# Side-chain preferences of a nanobody against a DUF1413 domain-containing protein

The target is a DUF1413 domain-containing protein from Eubacteriales, with the sequence: MDLLSRAIGRLETLDSNTQFILEDLFTSKEWSNLQNLNQTYSLGRSFKKVVDLNVLSVEALPDNGGTQRYKKI

The starting binder is a nanobody (VHH) of 121 residues: QLQLVETGGGLVKPGGSLRLSCVVSGFTLSSNFMAWVRQAPGKELEWVSSIFDEFGAIYYEDSVKGRFTISTDNAKNTLYLQMSSLKPEDTAVYYCARLETLDDDDVTLHWGQGTQVTVSS

The two are predicted to dock like this:
């Protein structure tokens, strides 16, 4: 199961109107492993592109210069 | 070769129902992120509903929520869209789509030929 599919699947666990960042869709152990493998940037780019296709109930929140924030709709 | 073939469109009166089918081949339906999208004449593609069966995840665009139901029959490699309480604004070509990952962290939708749904008196 690839990382992007896992992130998309984990959205189901979020309640409507929950704000989140990509890291929130993974356990601390999973996220640390992704950081150690230098994979968080690539996954973040792919996930944002799926959100931009507008095929999820997720809104990308306005850029504030930090980590991309999202909202479950 | 990956194929998606949409059927079940037609002419229906407002308030009516239709069930769209999408028969897929070349991939496992339940392990892929699948969607229905539609395009009305002169308009951009509009997302309708998505399903990721492996995770039990189902999503609907607000205007169809409560009226449309997405589902799968994995034994038949078929994705469905059950549409009810149809309105003239639902008139469009409906496409079955599969999320595809590309090189350089890019993604796209891959869709079939579509099936025409016309809701008119």
């Amino acid at each position: 199961m690839d990382l992007l599919s896992r992130a998309i699947g984990r959205l189901e666990t979020l309640d409507s109107n929950t704000q989140f960042i990509l890291e929130d869709l993974f356990t601390s152990k999973e996220w640390s492993n992704l950081q150690n493998l230098n994979q968080t940037y690539s996954l973040g780019r792919s996930f944002k592109k799926v959100v931009d296709l507008n095929v999820l109930s997720v809104e990308a929140l306005p850029d504030n210069g930090g980590t991309q924030r999202y909202k479950k709709i | 070769q990956l194929q998606l073939v949409e059927t079940g469109g037609g002419l229906v009166k407002p308030g009516g129902s239709l069930r769209l089918s999408c028969v897929v081949s070349g991939f496992t339906l339940s392990s892929n992120f699948m969607a229905w999208v539609r395009q009305a004449p002169g308009k951009e593609l509009e997302w309708v509903s998505s399903i990721f069966d492996e995770f039990g995840a189902i999503y609907y665009e607000d205007s169809v929520k409560g009226r449309f139901t997405i589902s799968t029959d994995n034994a038949k490699n078929t994705l469905y869209l059950q549409m009810s309480s149809l309105k003239p604004e639902d008139t469009a070509v409906y496409y079955c789509a599969r999320l595809e990952t590309l090189d350089d962290d890019d993604v796209t939708l891959h869709w079939g030929q579509g099936t025409q749904v016309t809701v008119s008196s």

The site comprises the target's N-terminal helix, bearing S5, I8, L11 and E12, a second helical stretch from S42 to L53, and the loop from N54 to S57. The binder's CDR1, CDR2 and framework residue W47 cover a largely hydrophobic patch around target I8, V55 and L56, while its acidic CDR3 meets target R45 and K49. Residues are numbered sequentially along each chain, not by an antibody scheme. All structures and binding effects described here are computed, not measured.

## 1. S50→F, F52→Q and E54→A

Together, these CDR2 swaps are a probable severe impairment to binding. In the starting design, binder S50 hydrogen-bonds to the backbone of target V55, binder F52 rests against target S5 and I8, and binder E54 grazes target M1. The variant cannot be placed reliably on the target, and this trial alone cannot apportion the blame. The starting design remains the running best.

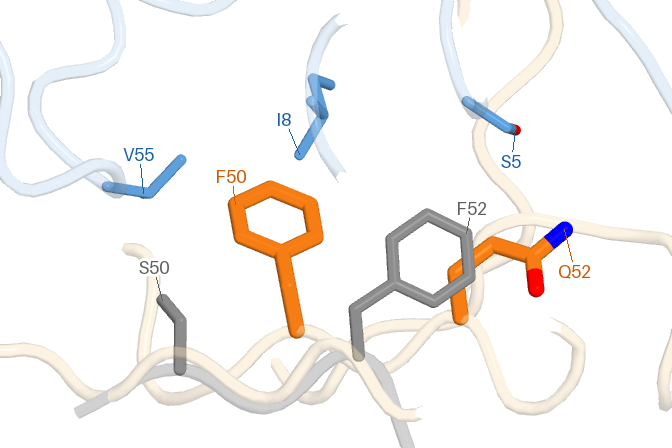
F52→Q and S50→F beside target S5, I8 and V55, with old side chains gray, new ones orange and target residues blue. The close-ups each come from a single predicted structure, whose polar contacts are dashed; the discussion ignores those that don't recur across predictions.

## 2. I58→T

In mutant I58→T, predicted binding is preserved. Either side chain at this CDR2 position only brushes target E12, which probably explains the tolerance. Elsewhere, binder D104 loses its backbone hydrogen bond to target R45 at no evident cost. The swap is not kept.

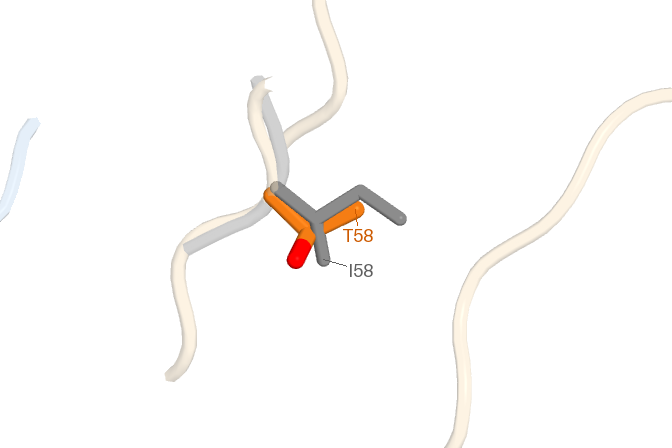
I58→T, with no target residue near enough to be drawn.

## 3. S50→W

S50→W gives a far worse predicted binder, with no dependable binding geometry. Tryptophan replaces the small hydroxyl group that bonds to the backbone of target V55 with a bulky indole, so both crowding and the missing bond are plausible causes. A change at binder position 50 is thus sufficient to disrupt the modelled complex, and serine stays.

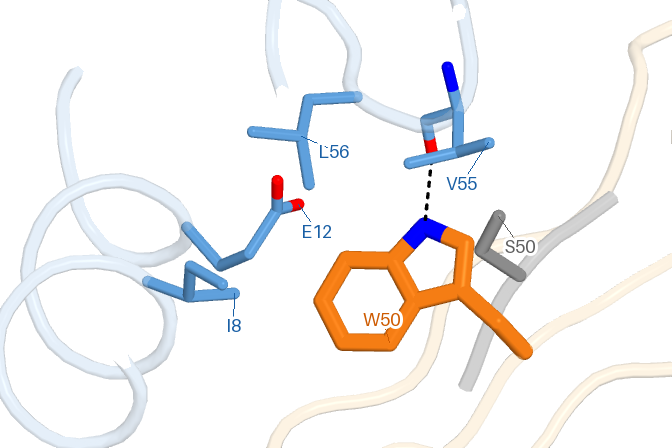
S50→W among target I8, E12, V55 and L56.

## 4. E54→L

The E54→L swap is roughly neutral with respect to predicted affinity. Like glutamate, leucine at this CDR2 position makes only glancing contact with target M1. The position seems too peripheral for charge or hydrophobicity to matter much, and the running best is unchanged.

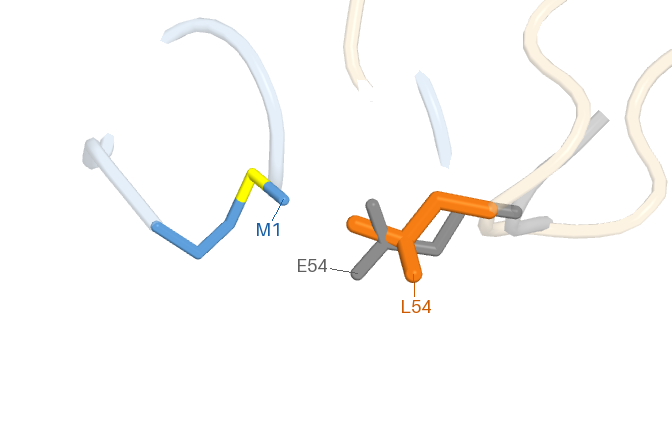
E54→L near target M1.

## 5. I58→M, L99→H and T108→R

These swaps severely compromise predicted affinity, and none is retained. Beforehand, CDR3 residue L99 lies against target V50, while binder I58 and T108 merely skim target E12 and L53, respectively. Afterwards, no reliable arrangement emerges. A polar histidine may suit the valine surface poorly, or arginine may be unwelcome near a basic helix, but the effects cannot be separated.

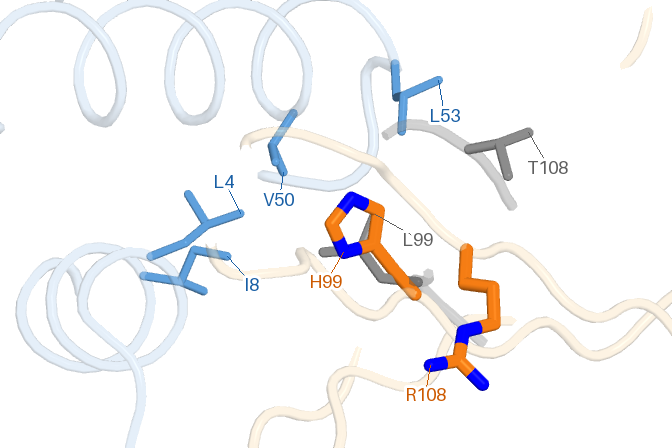
L99→H and T108→R, with the variant laid onto the earlier design's pose, beside target L4, I8, V50 and L53.

## 6. S50→Y

S50→Y is a probable large impairment, leaving the binder's placement uncertain. Tyrosine has a hydroxyl, as serine does, but carries it at the far end of a ring, where it presumably cannot reproduce the short link to the backbone of target V55. Serine is kept.

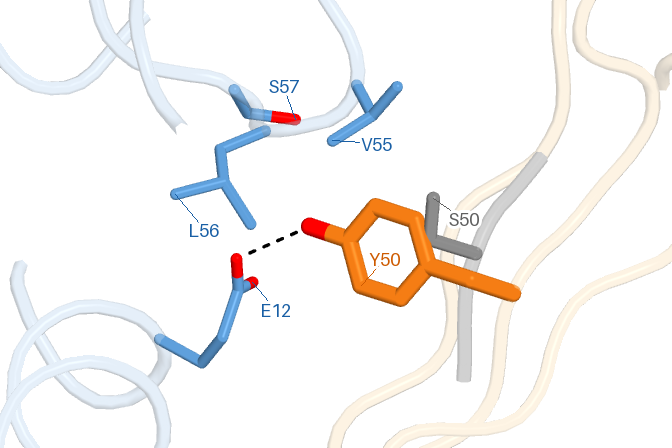
S50→Y with target E12, V55, L56 and S57.

## 7. L109→V

In mutant L109→V, predicted binding is sharply diminished, and the swap is discarded. This CDR3 leucine only just reaches target L53 and V55, yet with the shorter, β-branched valine no convincing complex forms. Such light contacts do not explain so large a loss; an effect on the shape of CDR3 is one possibility.

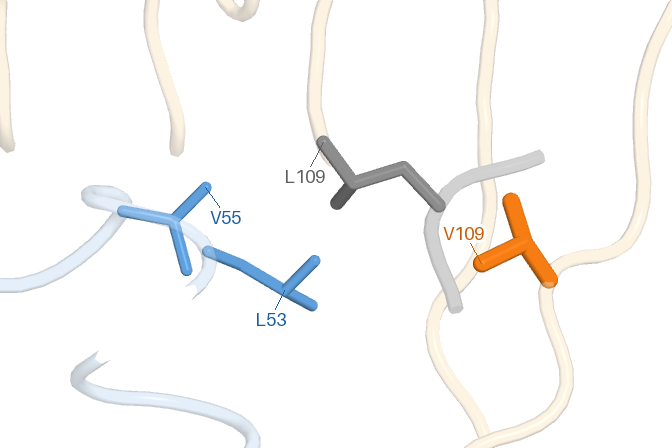
L109→V beside target L53 and V55.

## 8. Y59→F

Y59→F yields a better predicted binder and becomes the running best. The CDR2 tyrosine sits loosely among target I8, L11, E12, L56, S57 and K72, whereas phenylalanine settles against target L11 and L56. Removing the hydroxyl probably lets the ring nestle closer to these leucines without the cost of burying a polar group.

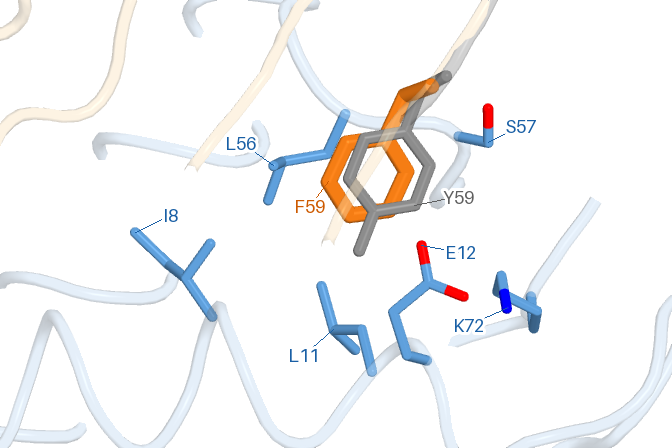
Y59→F among target I8, L11, E12, L56, S57 and K72.

## 9. F33→L

The F33→L swap enhances predicted affinity and is carried forward alongside F59. In CDR1, phenylalanine contacts target I8, V55 and L56; leucine keeps I8 and L56 but gives up V55. The contacts alone do not account for the gain, although a smaller, more flexible hydrophobic side chain may fit this patch with less strain.

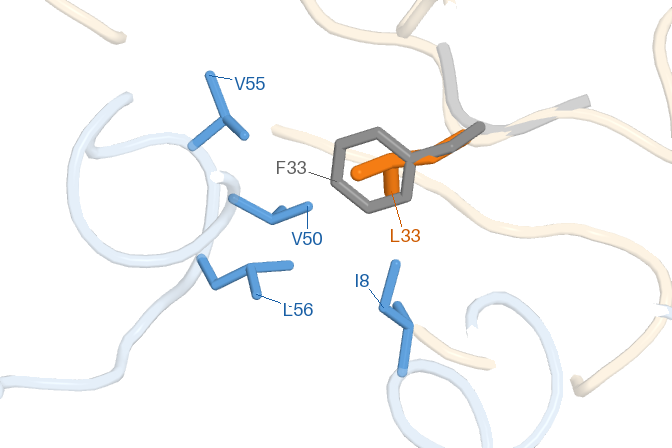
F33→L with target I8, V50, V55 and L56.

## 10. F52→L, D103→P and D106→N

This combination boosts predicted affinity, and all three swaps enter the running best. In CDR2, L52 covers target S5 and I8 as phenylalanine does. In CDR3, neither aspartate nor proline at position 103 has lasting contact with the target, though proline could stiffen the loop. Binder N106 hydrogen-bonds to target K49, replacing the aspartate's packing and salt bridge.

The neighbours adjust too: binder F59 gains packing against target I8 and binder D104 gains a backbone hydrogen bond to target K49, while binder D105 loses its backbone bond to target S46. No single swap can be credited with the improvement.

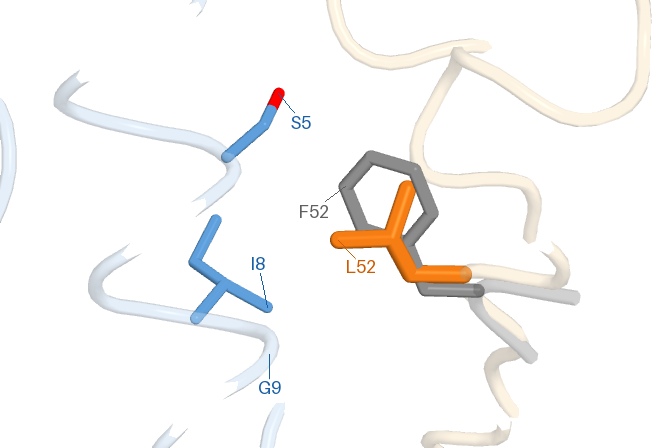
F52→L beside target S5, I8 and G9.

## 11. S50→I

S50→I is a probable major impairment and is not adopted. No trustworthy placement is found, even though isoleucine is smaller than the aromatic residues tried here. Every replacement tested is larger than serine and lacks its short-reach hydroxyl, so the position may demand small size, the hydrogen bond to the backbone of target V55, or both.

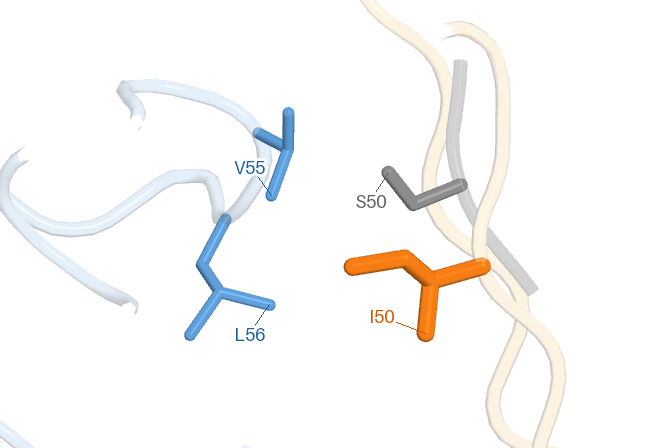
S50→I next to target V55 and L56.

## 12. L33→D, F55→E and D105→N

In this triple mutant, predicted binding is greatly diminished, and the binder sits differently on the target. Binder L33 lies against target I8 and L56, whereas D33 contacts target K49 and forms a salt bridge with it. Binder position 55 loses its packing on target S5, R6 and G9, and position 105 its bonds to target S42, R45 and K49; neither finds a stable new partner. A charge facing the hydrophobic patch could drive the rearrangement, but L33→D is not tested alone. The running best stands.

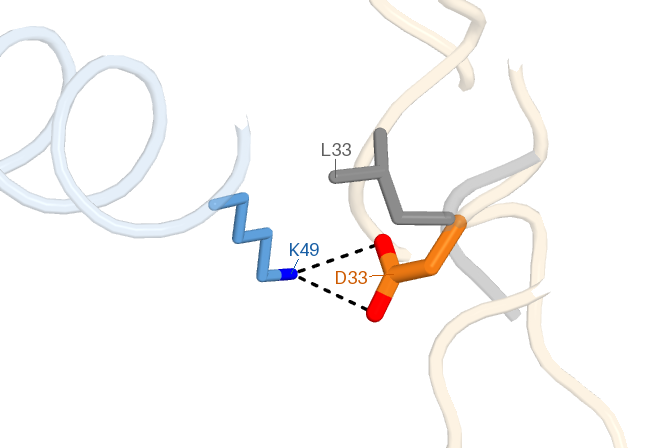
L33→D and target K49, with the old binder laid onto the new pose.

## 13. F59→H

F59→H makes a worse predicted binder. Histidine keeps the packing against target L11, L56 and S57, loses that against I8, and adds hydrogen bonds to target E12 and the backbone of S57. Binder D105 also regains its backbone bond to target S46. The added bonds apparently fail to repay the loss of a larger nonpolar ring, perhaps because polar groups must shed water to form them. F59 is retained.

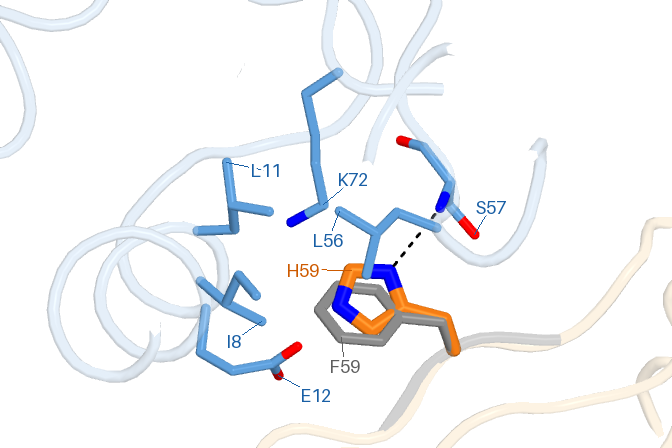
F59→H among target I8, L11, E12, L56, S57 and K72.

## 14. F55→E

The F55→E swap is about neutral with respect to predicted affinity and is not carried forward. Glutamate still lies along target S5 and G9, exchanging contact with R6 for M1, while binder D104 loses its backbone bond to target K49. This CDR2 position is probably exposed enough to accept a charge. The loss in trial 12 therefore more likely stems from L33→D, D105→N or the swaps acting in combination.

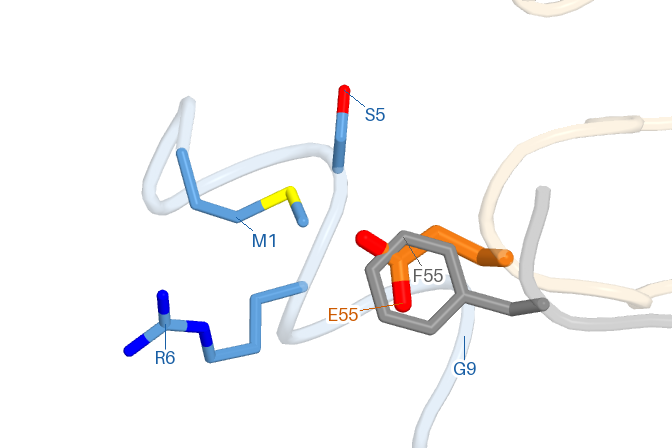
F55→E beside target M1, S5, R6 and G9.

## 15. D105→P

The D105→P swap compromises predicted affinity. This CDR3 aspartate hydrogen-bonds to target S42, forms a salt bridge with target R45 and makes a backbone hydrogen bond to target K49. Proline still touches S42 and R45 but makes none of those bonds, and binder D104 loses its backbone bonds to target R45 and K49. Having neither a carboxylate nor a backbone NH, proline seems unable to sustain this polar network, and D105 stays.

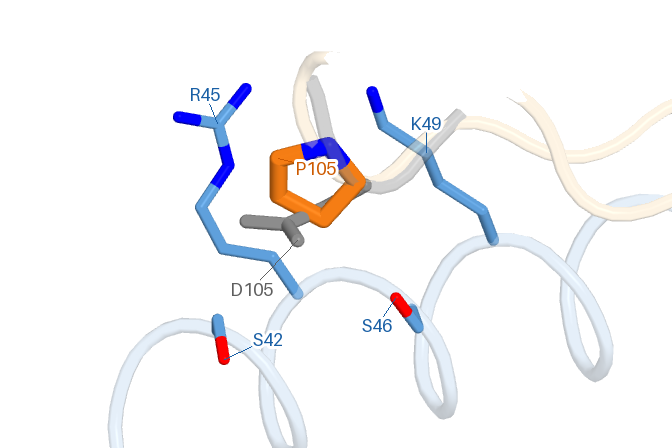
D105→P with target S42, R45, S46 and K49.

## 16. F59→L

F59→L is a probable impairment and is set aside. Phenylalanine spans target I8, L11, L56 and S57, of which leucine reaches only L56. Binder A35 and A57 gain contact with target V55 and G9, respectively, but binder L33 leaves target L56, and the backbone bonds from binder Y60 to target S57 and from binder D104 to target K49 disappear. Taken with tyrosine and histidine, this suggests that the position prefers a side chain that is both broad and nonpolar.

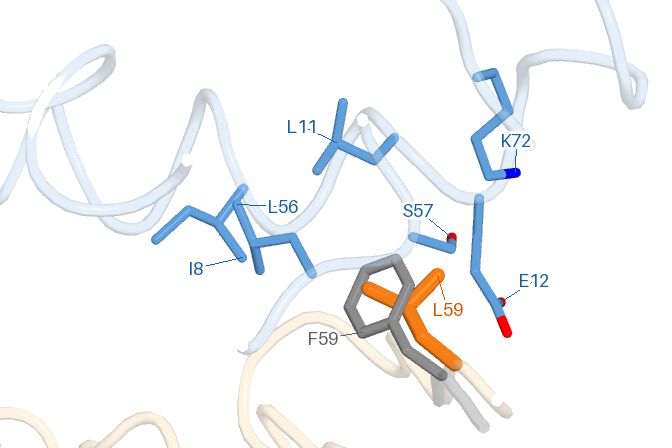
F59→L among target I8, L11, E12, L56, S57 and K72.

## 17. D105→K

In mutant D105→K, predicted binding is diminished. Lysine rests against target S42 and makes a backbone bond to target S46, but the aspartate's bonds, including the salt bridge to target R45, are gone. Binder D104 and N106 also lose their hydrogen bonds to this helix. Charge repulsion may contribute, although the loss with uncharged proline points to the missing carboxylate as a shared cause. Aspartate is kept.

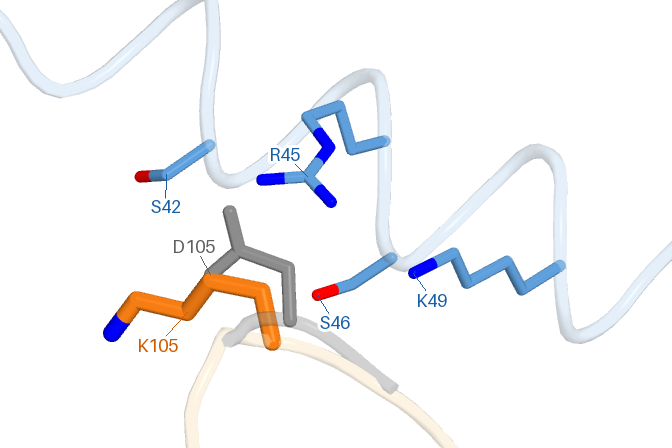
D105→K with target S42, R45, S46 and K49.

## 18. L109→F

L109→F produces a worse predicted binder and is not kept. In the running best, L109 now packs against target L53 and V55, and phenylalanine does the same. However, binder W47 loses its hydrogen bond to the backbone of target V55, and binder Y60 its backbone bond to target S57, while binder D105 gains one to target S46. The larger ring may nudge the framework away from the target loop. Since valine also fares poorly, in the starting design, leucine appears well matched in size and shape.

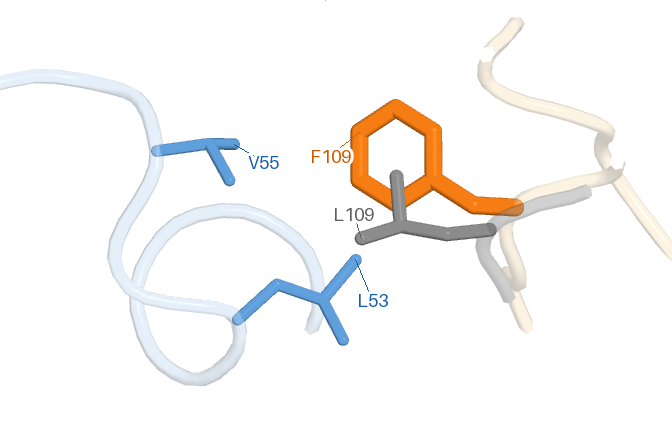
L109→F beside target L53 and V55.

## The resulting design and what the target favors

The best design overall carries F33→L, F52→L, Y59→F, D103→P and D106→N. It is predicted to bind far better than the starting design, through a confidently modelled interface.

Its sequence is: QLQLVETGGGLVKPGGSLRLSCVVSGFTLSSNLMAWVRQAPGKELEWVSSILDEFGAIFYEDSVKGRFTISTDNAKNTLYLQMSSLKPEDTAVYYCARLETLPDDNVTLHWGQGTQVTVSS

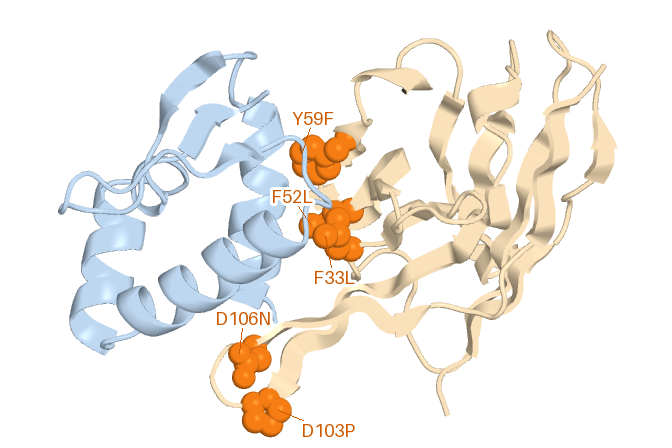
The whole final complex, with the target pale blue, the binder pale orange and the side chains that differ from the start as orange spheres.

The predictions favor a closely fitted hydrophobic surface over target I8, L11, V55 and L56. On the binder, this means phenylalanine at 59 and leucine at 33, each supported by a single swap, together with framework W47 and leucine at 52. Binder L52, like P103 and N106, is supported only as part of a group. Beside this surface, the predictions favor serine at binder position 50, bonded to the backbone of target V55. In CDR3, they favor aspartate at 105, facing target S42 and R45, and leucine at 109, which joins binder L99 and V107 in covering target V50, L53 and V55.

Binder positions 54, 55 and 58 tolerate the single swaps tried, without benefit. The changes to avoid, as modelled, are larger residues at 50, polar rings or leucine at 59, valine or phenylalanine at 109, proline or lysine at 105 and, less certainly, a charge at 33. Additional hydrogen bonds are not expected to help if they come at the expense of the nonpolar fit at binder position 59.